Our starting design is a nanobody set against Cox17, the cytochrome c oxidase copper chaperone of Schizosaccharomyces. Residues are numbered sequentially along each chain, not by an antibody scheme.

Target: MSEKMPASDASAVQQPEQEEKPKPCCACPETRKARDACLLESKNGPIECAKLIEAHRKCMAQYGYEV

Starting nanobody: QVQLQESGGGLVQPGGSLRLSCAASGSISKIYAEGWYRQVPGKERELVATIFEDGTTVFADSARGRFTISRGNAKNTVYLQMNNLKPEDTAVYYCWSFYTDGKEYLTWGQGTQVTVSS

The predicted pose of the binder on its target:
Amino acid sequence: MSEKMPASDASAVQQPEQEEKPKPCCACPETRKARDACLLESKNGPIECAKLIEAHRKCMAQYGYEV
Amino acid sequence: QVQLQESGGGLVQPGGSLRLSCAASGSISKIYAEGWYRQVPGKERELVATIFEDGTTVFADSARGRFTISRGNAKNTVYLQMNNLKPEDTAVYYCWSFYTDGKEYLTWGQGTQVTVSS
Repeated sequence: MSEKMPASDASAVQQPEQEEKPKPCCACPETRKARDACLLESKNGPIECAKLIEAHRKCMAQYGYEV
Repeated sequence: QVQLQESGGGLVQPGGSLRLSCAASGSISKIYAEGWYRQVPGKERELVATIFEDGTTVFADSARGRFTISRGNAKNTVYLQMNNLKPEDTAVYYCWSFYTDGKEYLTWGQGTQVTVSS
């Protein structure tokens, strides 16, 4: 289970916790979808979507991205 | 406070193109999102396009493939390039900016008329 199996199921790094940084296009898909859906449906512009825009921005900030 | 000024609207034939501009006056500390909505008389506003700080975009289905949105570098300006215009695109187009300078603000422009008619 450890590093002794480098060819298949063994991870060279046993701590892949959040170390893999998703690309900006693909990071935070749930908040991105919610933000985009709100903007597509909103009649009063982004004022109704402000919390969702902020939520996505905060999620992206966890990975060092500014949006 | 920031004020937004739209320009570039007008009358165009079907299949034609227009480029809308939205210039911000004033200082903006950080922009979260900017974009365009449109409103056909008697109907509710609908999203046309949004551009976010990281350059990613959202387009309404009616605009996807025909419109592009971009940001000018030096003038705090957002552009909407509209190609292959159709009569259904006739509306007042409003730009907007969602930004902060310690407190969050949403600002709208005055609107610019786009009319697509033969």

The binder lies across a largely helical surface. Its L47, F52 and V58 cover target R35, D36, L39 and L40, while W96, F98, L106 and W108 cover the stretch from target G45 to I53. Binder Y32 meets target R57, and E53 and D54 meet target V67. All structures and outcomes here are computed, not measured. Every mutation is in the binder.

Problem: Y32, in CDR1, rests on target R57, and T50, in CDR2, grazes target L39. If I introduce Y32->H and T50->Y, does predicted binding go down?

Solution: Yes, it drops, and no reliable pose emerges. Histidine may cover less surface, or tyrosine may crowd L39; the pair cannot tell us which.

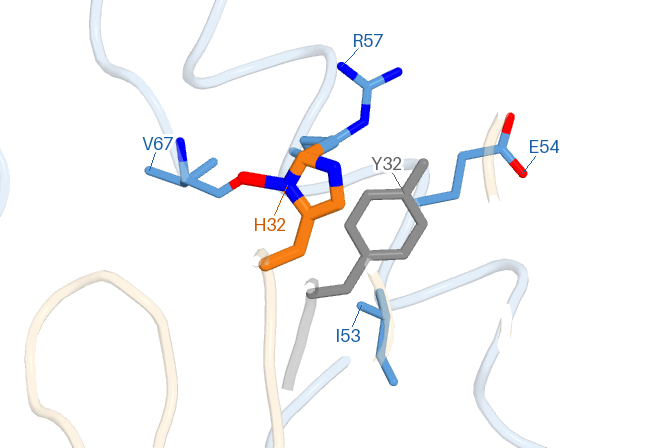
Y32->H beside target I53, E54, R57 and V67, with the old side chain gray, the new one orange and target residues blue. These views use one predicted model apiece and draw its polar contacts as dashes; the description keeps to bonds found in a majority of the models.

Problem: F98, in CDR3, lies against target A50 and I53. Compare the F98->L variant with the running best: which is predicted to bind more tightly?

Solution: The variant, so we keep it. Leucine gives up I53, holds A50 and reaches target P46 and I47, while binder Y32 also gains A50. A smaller, branched side chain probably fits this hydrophobic patch better than a flat ring.

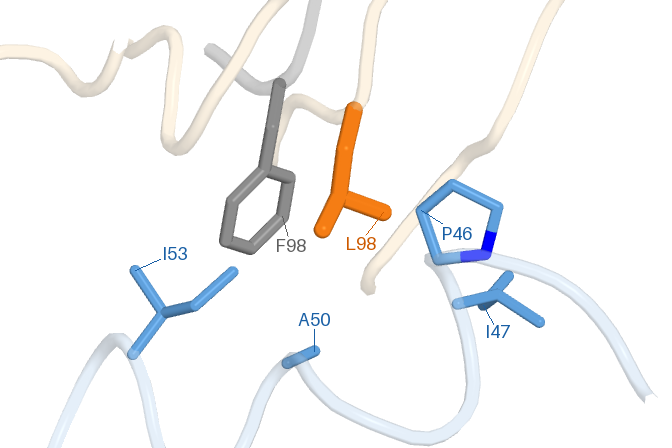
F98->L with target P46, I47, A50 and I53.

Problem: T50 now touches target L39, and V58, also in CDR2, touches target D36 and L40. How do T50->I and V58->I affect predicted recognition?

Solution: It looks essentially the same, and the running best stands. Both isoleucines contact L39, but binder L47 loses it, F52 loses target I53, and T56 loses its hydrogen bond to target R35. Gains and losses may cancel.

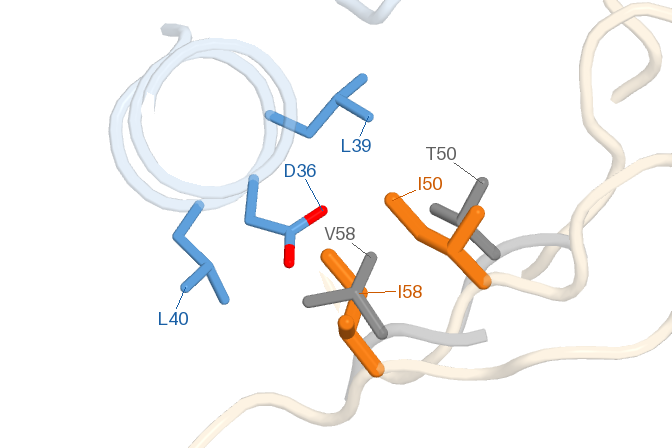
T50->I and V58->I with target D36, L39 and L40.

Problem: Y105, in CDR3, only brushes target I47. Is the Y105->F version a better predicted binder than the running best?

Solution: No, they are on par, so tyrosine stays. Phenylalanine is just as peripheral, suggesting the hydroxyl matters little. Binder Y32 slips off target A50 at no evident cost.

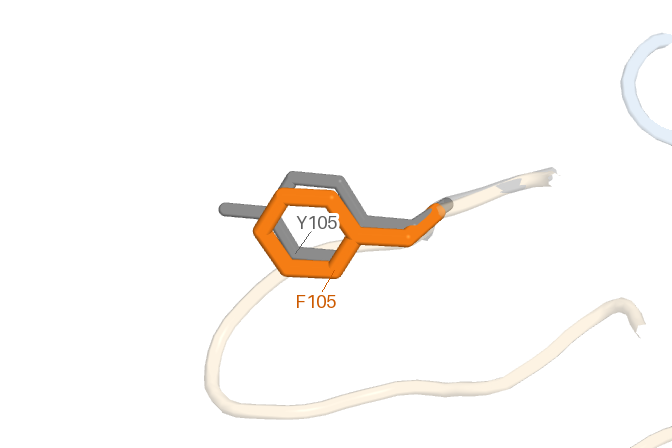
Y105->F, with the old binder overlaid on the new pose and no target residue near enough to draw.

Problem: F52, in CDR2, spans target R35, L39 and I53, and V58 meets target D36 and L40. Do F52->L and V58->F make a weaker predicted binder?

Solution: Yes, far weaker, with no dependable pose. Removing the ring at 52 may leave a gap, while adding one at 58 may crowd the helix.

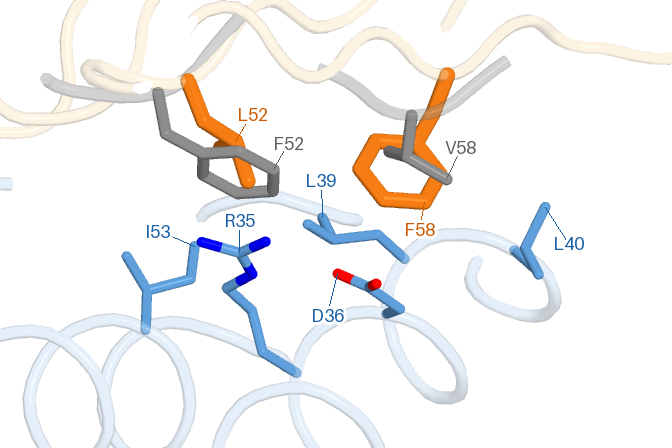
F52->L and V58->F with target R35, D36, L39, L40 and I53.

Problem: A33, in CDR1, just reaches target I53, and Y105 brushes target I47. If I introduce A33->K and Y105->F, does modelled binding go down?

Solution: Yes, steeply, and the pose becomes uncertain. Y105->F was neutral alone, so suspicion falls on the lysine, which presumably forces a long, charged chain into a tight, nonpolar space.

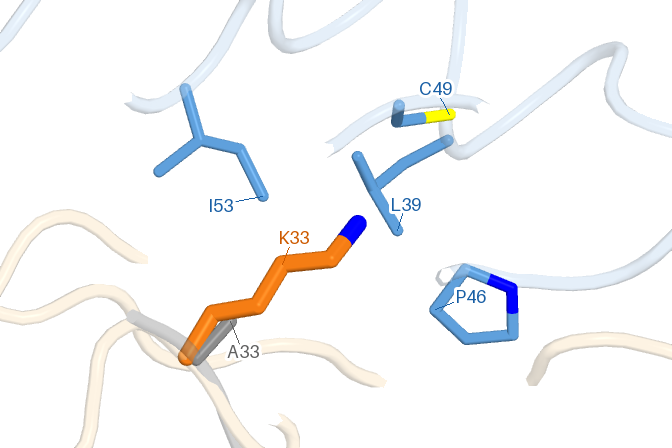
A33->K overlaid on the earlier design's pose, with target L39, P46, C49 and I53.

Problem: F52 covers target R35, L39 and I53, and nearby T56 hydrogen-bonds to that arginine. Which is expected to bind more tightly, the variant with F52->I and T56->Y or the running best?

Solution: The running best, by a wide margin; the variant finds no convincing pose. Isoleucine may be a poor substitute for the broad ring, though the bulky tyrosine could share the blame.

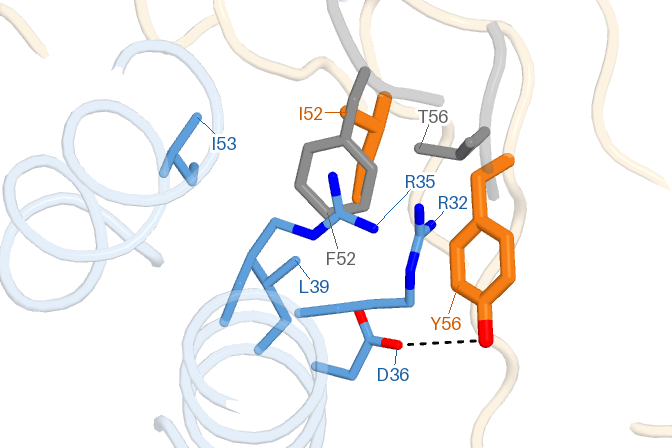
F52->I and T56->Y with target R32, R35, D36, L39 and I53.

Problem: F52 has those same partners, while D54 lightly touches target R35, H56, E66 and V67. What do F52->R and D54->T do to predicted recognition?

Solution: It suffers badly, and the model cannot place the binder reliably. Adding a positive charge and removing a negative one beside target R35 is plausibly unfavorable. Every replacement of F52 so far has fared badly, though always alongside another mutation.

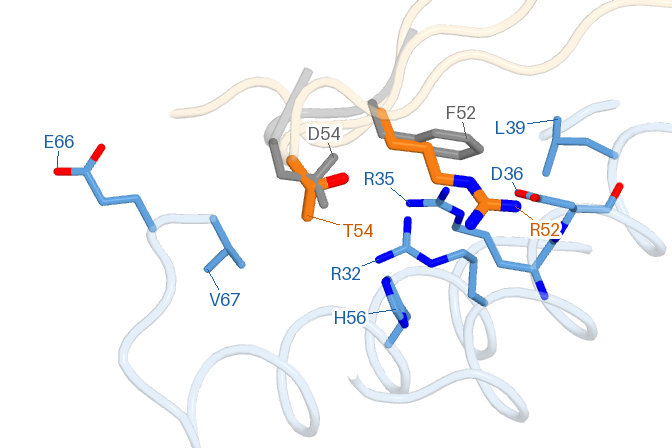
F52->R and D54->T overlaid on the earlier design's pose, with target R32, R35, D36, L39, H56, E66 and V67.

Problem: E53, in CDR2, forms a salt bridge with target R57 and leans on target V67. Is the E53->N version a better predicted binder?

Solution: Yes, and it becomes the running best. Asparagine keeps V67 but loses the salt bridge; binder T56 also loses its bond to target R35, and W96 its contact with target L39. These losses do not explain the gain, but they suggest the charge here is dispensable.

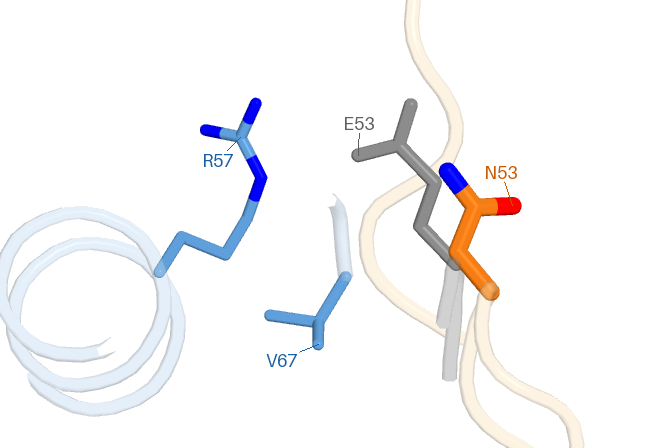
E53->N with target R57 and V67.

Problem: A33 sits at the edge of target I53, and T50 rests on target L39. Do A33->L and T50->W weaken predicted binding?

Solution: Yes, greatly, leaving no trustworthy pose. Both add bulk, and one or both positions probably lack room for it.

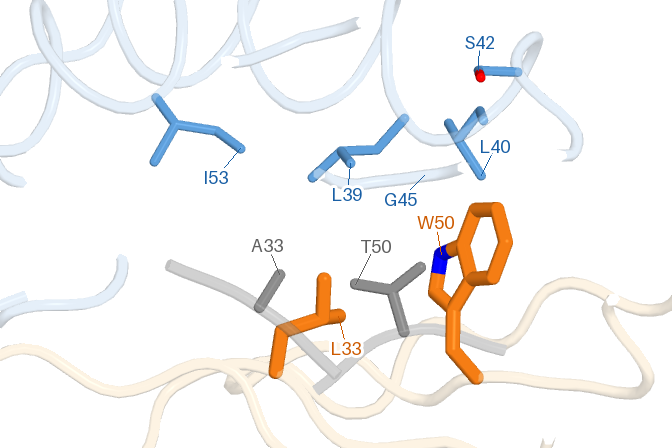
A33->L and T50->W with target L39, L40, S42, G45 and I53.

Problem: Y32 now contacts target A50, I53 and R57 and hydrogen-bonds to target E54, while A33 grazes I53. If I introduce Y32->W and A33->I, does computed binding go down?

Solution: Yes, it drops. Tryptophan keeps I53 and R57 and reaches target V67, bonding to its backbone, but loses A50 and E54. Isoleucine still only grazes I53. Binder Y37 gains backbone hydrogen bonds while T50, L98 and E104 lose contacts, so the added bulk may shift the binder into a poorer fit.

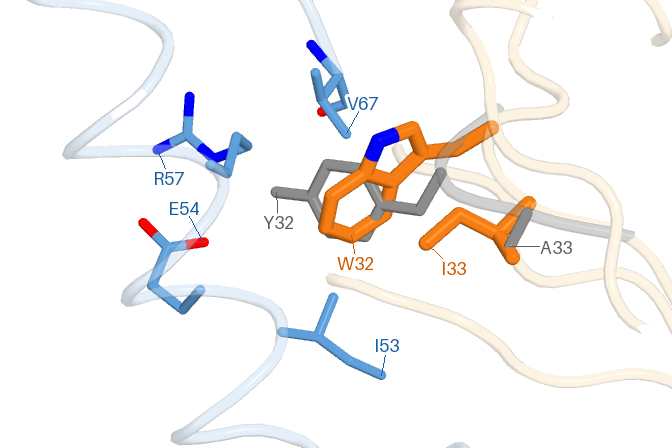
Y32->W and A33->I with target I53, E54, R57 and V67, the old binder overlaid on the new pose.

Problem: L106, in CDR3, nestles against target P46 and I47. Which is predicted to bind more tightly, the L106->N variant or the running best?

Solution: The running best, by far; the variant has no settled pose. Asparagine is close to leucine in size, so its polarity likely makes it a poor cover for this hydrophobic patch.

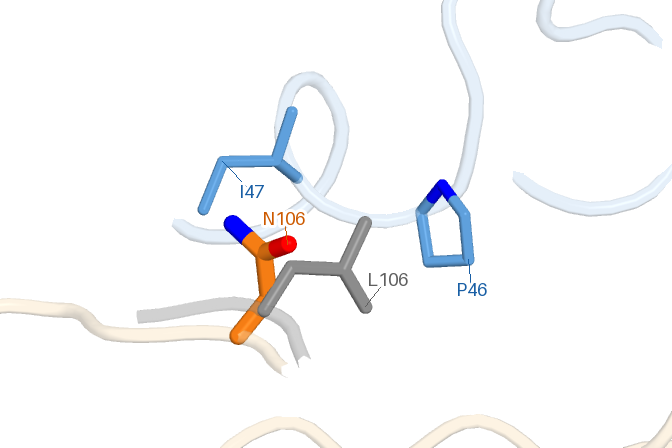
L106->N overlaid on the earlier design's pose, with target P46 and I47.

Problem: V58 touches target D36 and L40, and its neighbor F59 skims L40. How do V58->T and F59->P affect modelled recognition?

Solution: It suffers severely. Threonine keeps D36 but loses L40, while proline remains marginal. Lost hydrophobic contact could be responsible, as could proline distorting the backbone.

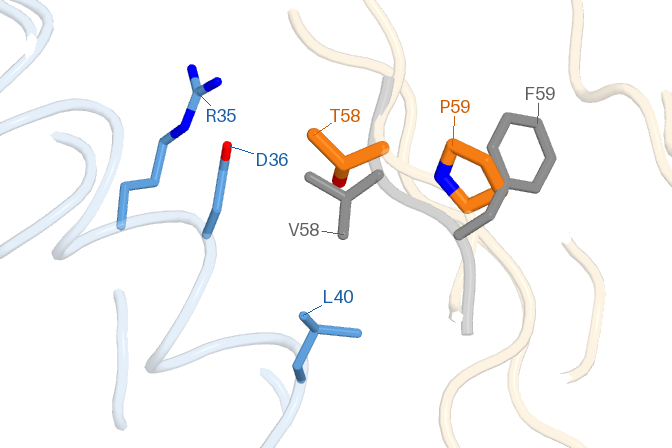
V58->T and F59->P with target R35, D36 and L40.

Problem: V58 again starts on target D36 and L40, while T100, in CDR3, has no consistent target contact. Is the version with V58->L and T100->V a better predicted binder?

Solution: Yes, and both carry forward. Leucine adds target L39 as binder T50 eases off it, and valine makes no lasting contact. Leucine's fit is a plausible cause, but isoleucine reached L39 earlier without a net gain, and an indirect effect of V100 remains possible.

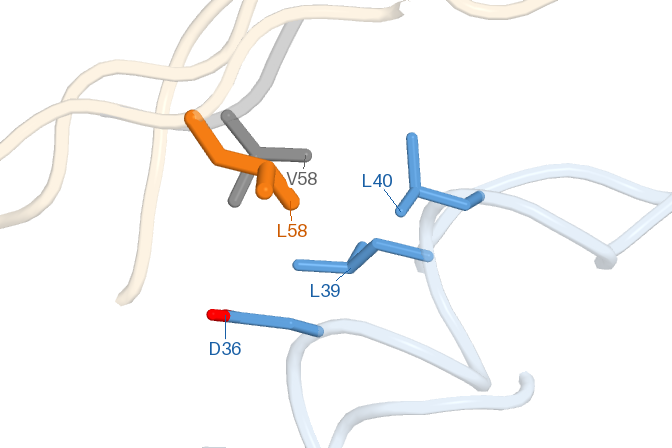
V58->L with target D36, L39 and L40.

Problem: T50 now only skims target L39. Does T50->S make a weaker predicted binder?

Solution: Yes, much weaker. Serine skims L39 too, while binder K30 loses target R57 and Y32 loses target A50. The local contacts do not explain so large a drop. Since isoleucine was tolerated in an earlier pair, a side chain branched near the backbone may support the binder's own shape.

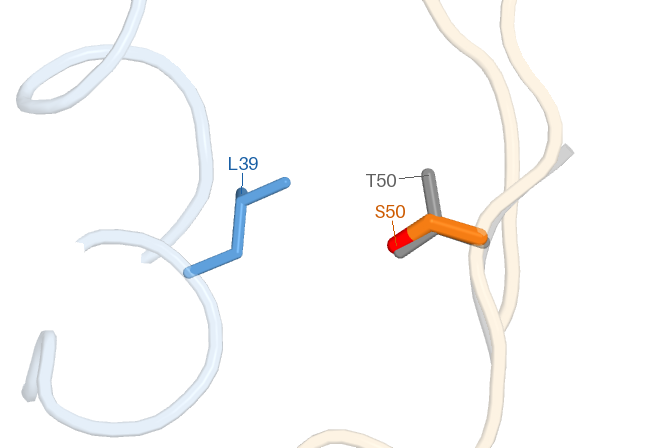
T50->S with target L39.

Problem: N53 rests on target V67, and T56 no longer holds a steady contact. If I introduce N53->L and T56->E, does predicted binding go down?

Solution: No, it goes up, and we keep both. Leucine offers V67 a nonpolar partner, and glutamate forms salt bridges with target R32 and R35, despite lying near the like-charged target D36. Either mutation, or both, could supply the gain.

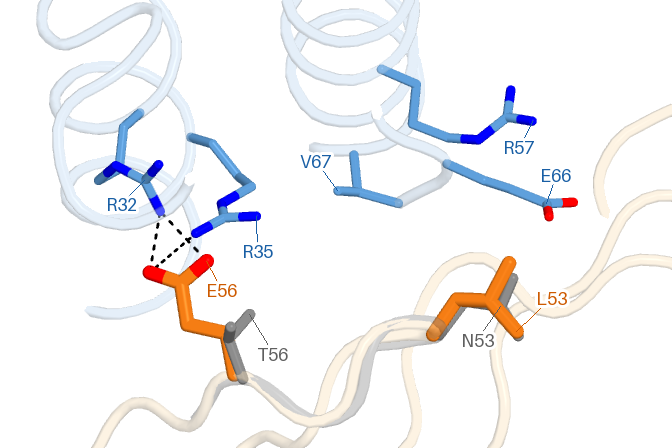
N53->L and T56->E with target R32, R35, R57, E66 and V67.

That round gives the best design overall, carrying E53->L, T56->E, V58->L, F98->L and T100->V. It is predicted to bind far better than the start, with a confidently modelled interface.

Final nanobody: QVQLQESGGGLVQPGGSLRLSCAASGSISKIYAEGWYRQVPGKERELVATIFLDGETLFADSARGRFTISRGNAKNTVYLQMNNLKPEDTAVYYCWSLYVDGKEYLTWGQGTQVTVSS

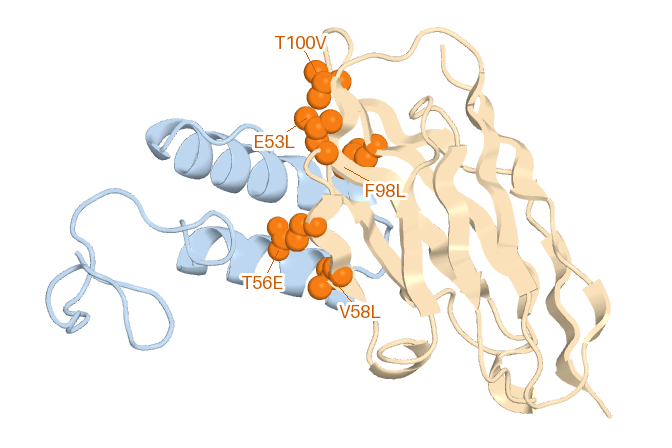
The final complex, with the target pale blue, the binder pale orange and side chains that differ from the start as orange spheres.

What, then, does this target want? The predictions favor hydrophobic cover on two patches: binder L98 and L106, flanked by Y37, W96 and W108, over target P46, I47 and A50; and binder L47, F52 and L58 around target L39 and L40. They favor keeping tyrosine at binder 32 for target I53, E54 and R57. On paired evidence, they also favor the ring at 52, an acid at 56 facing target R32 and R35, and leucine at 53 against target V67, where a neutral residue outdoes the original glutamate.

They disfavor a polar residue at binder 106 and serine in place of T50. Less certainly, because these changes came in pairs, they argue against enlarging A33, placing rings at 50 or 58, and putting threonine at 58 or proline at 59.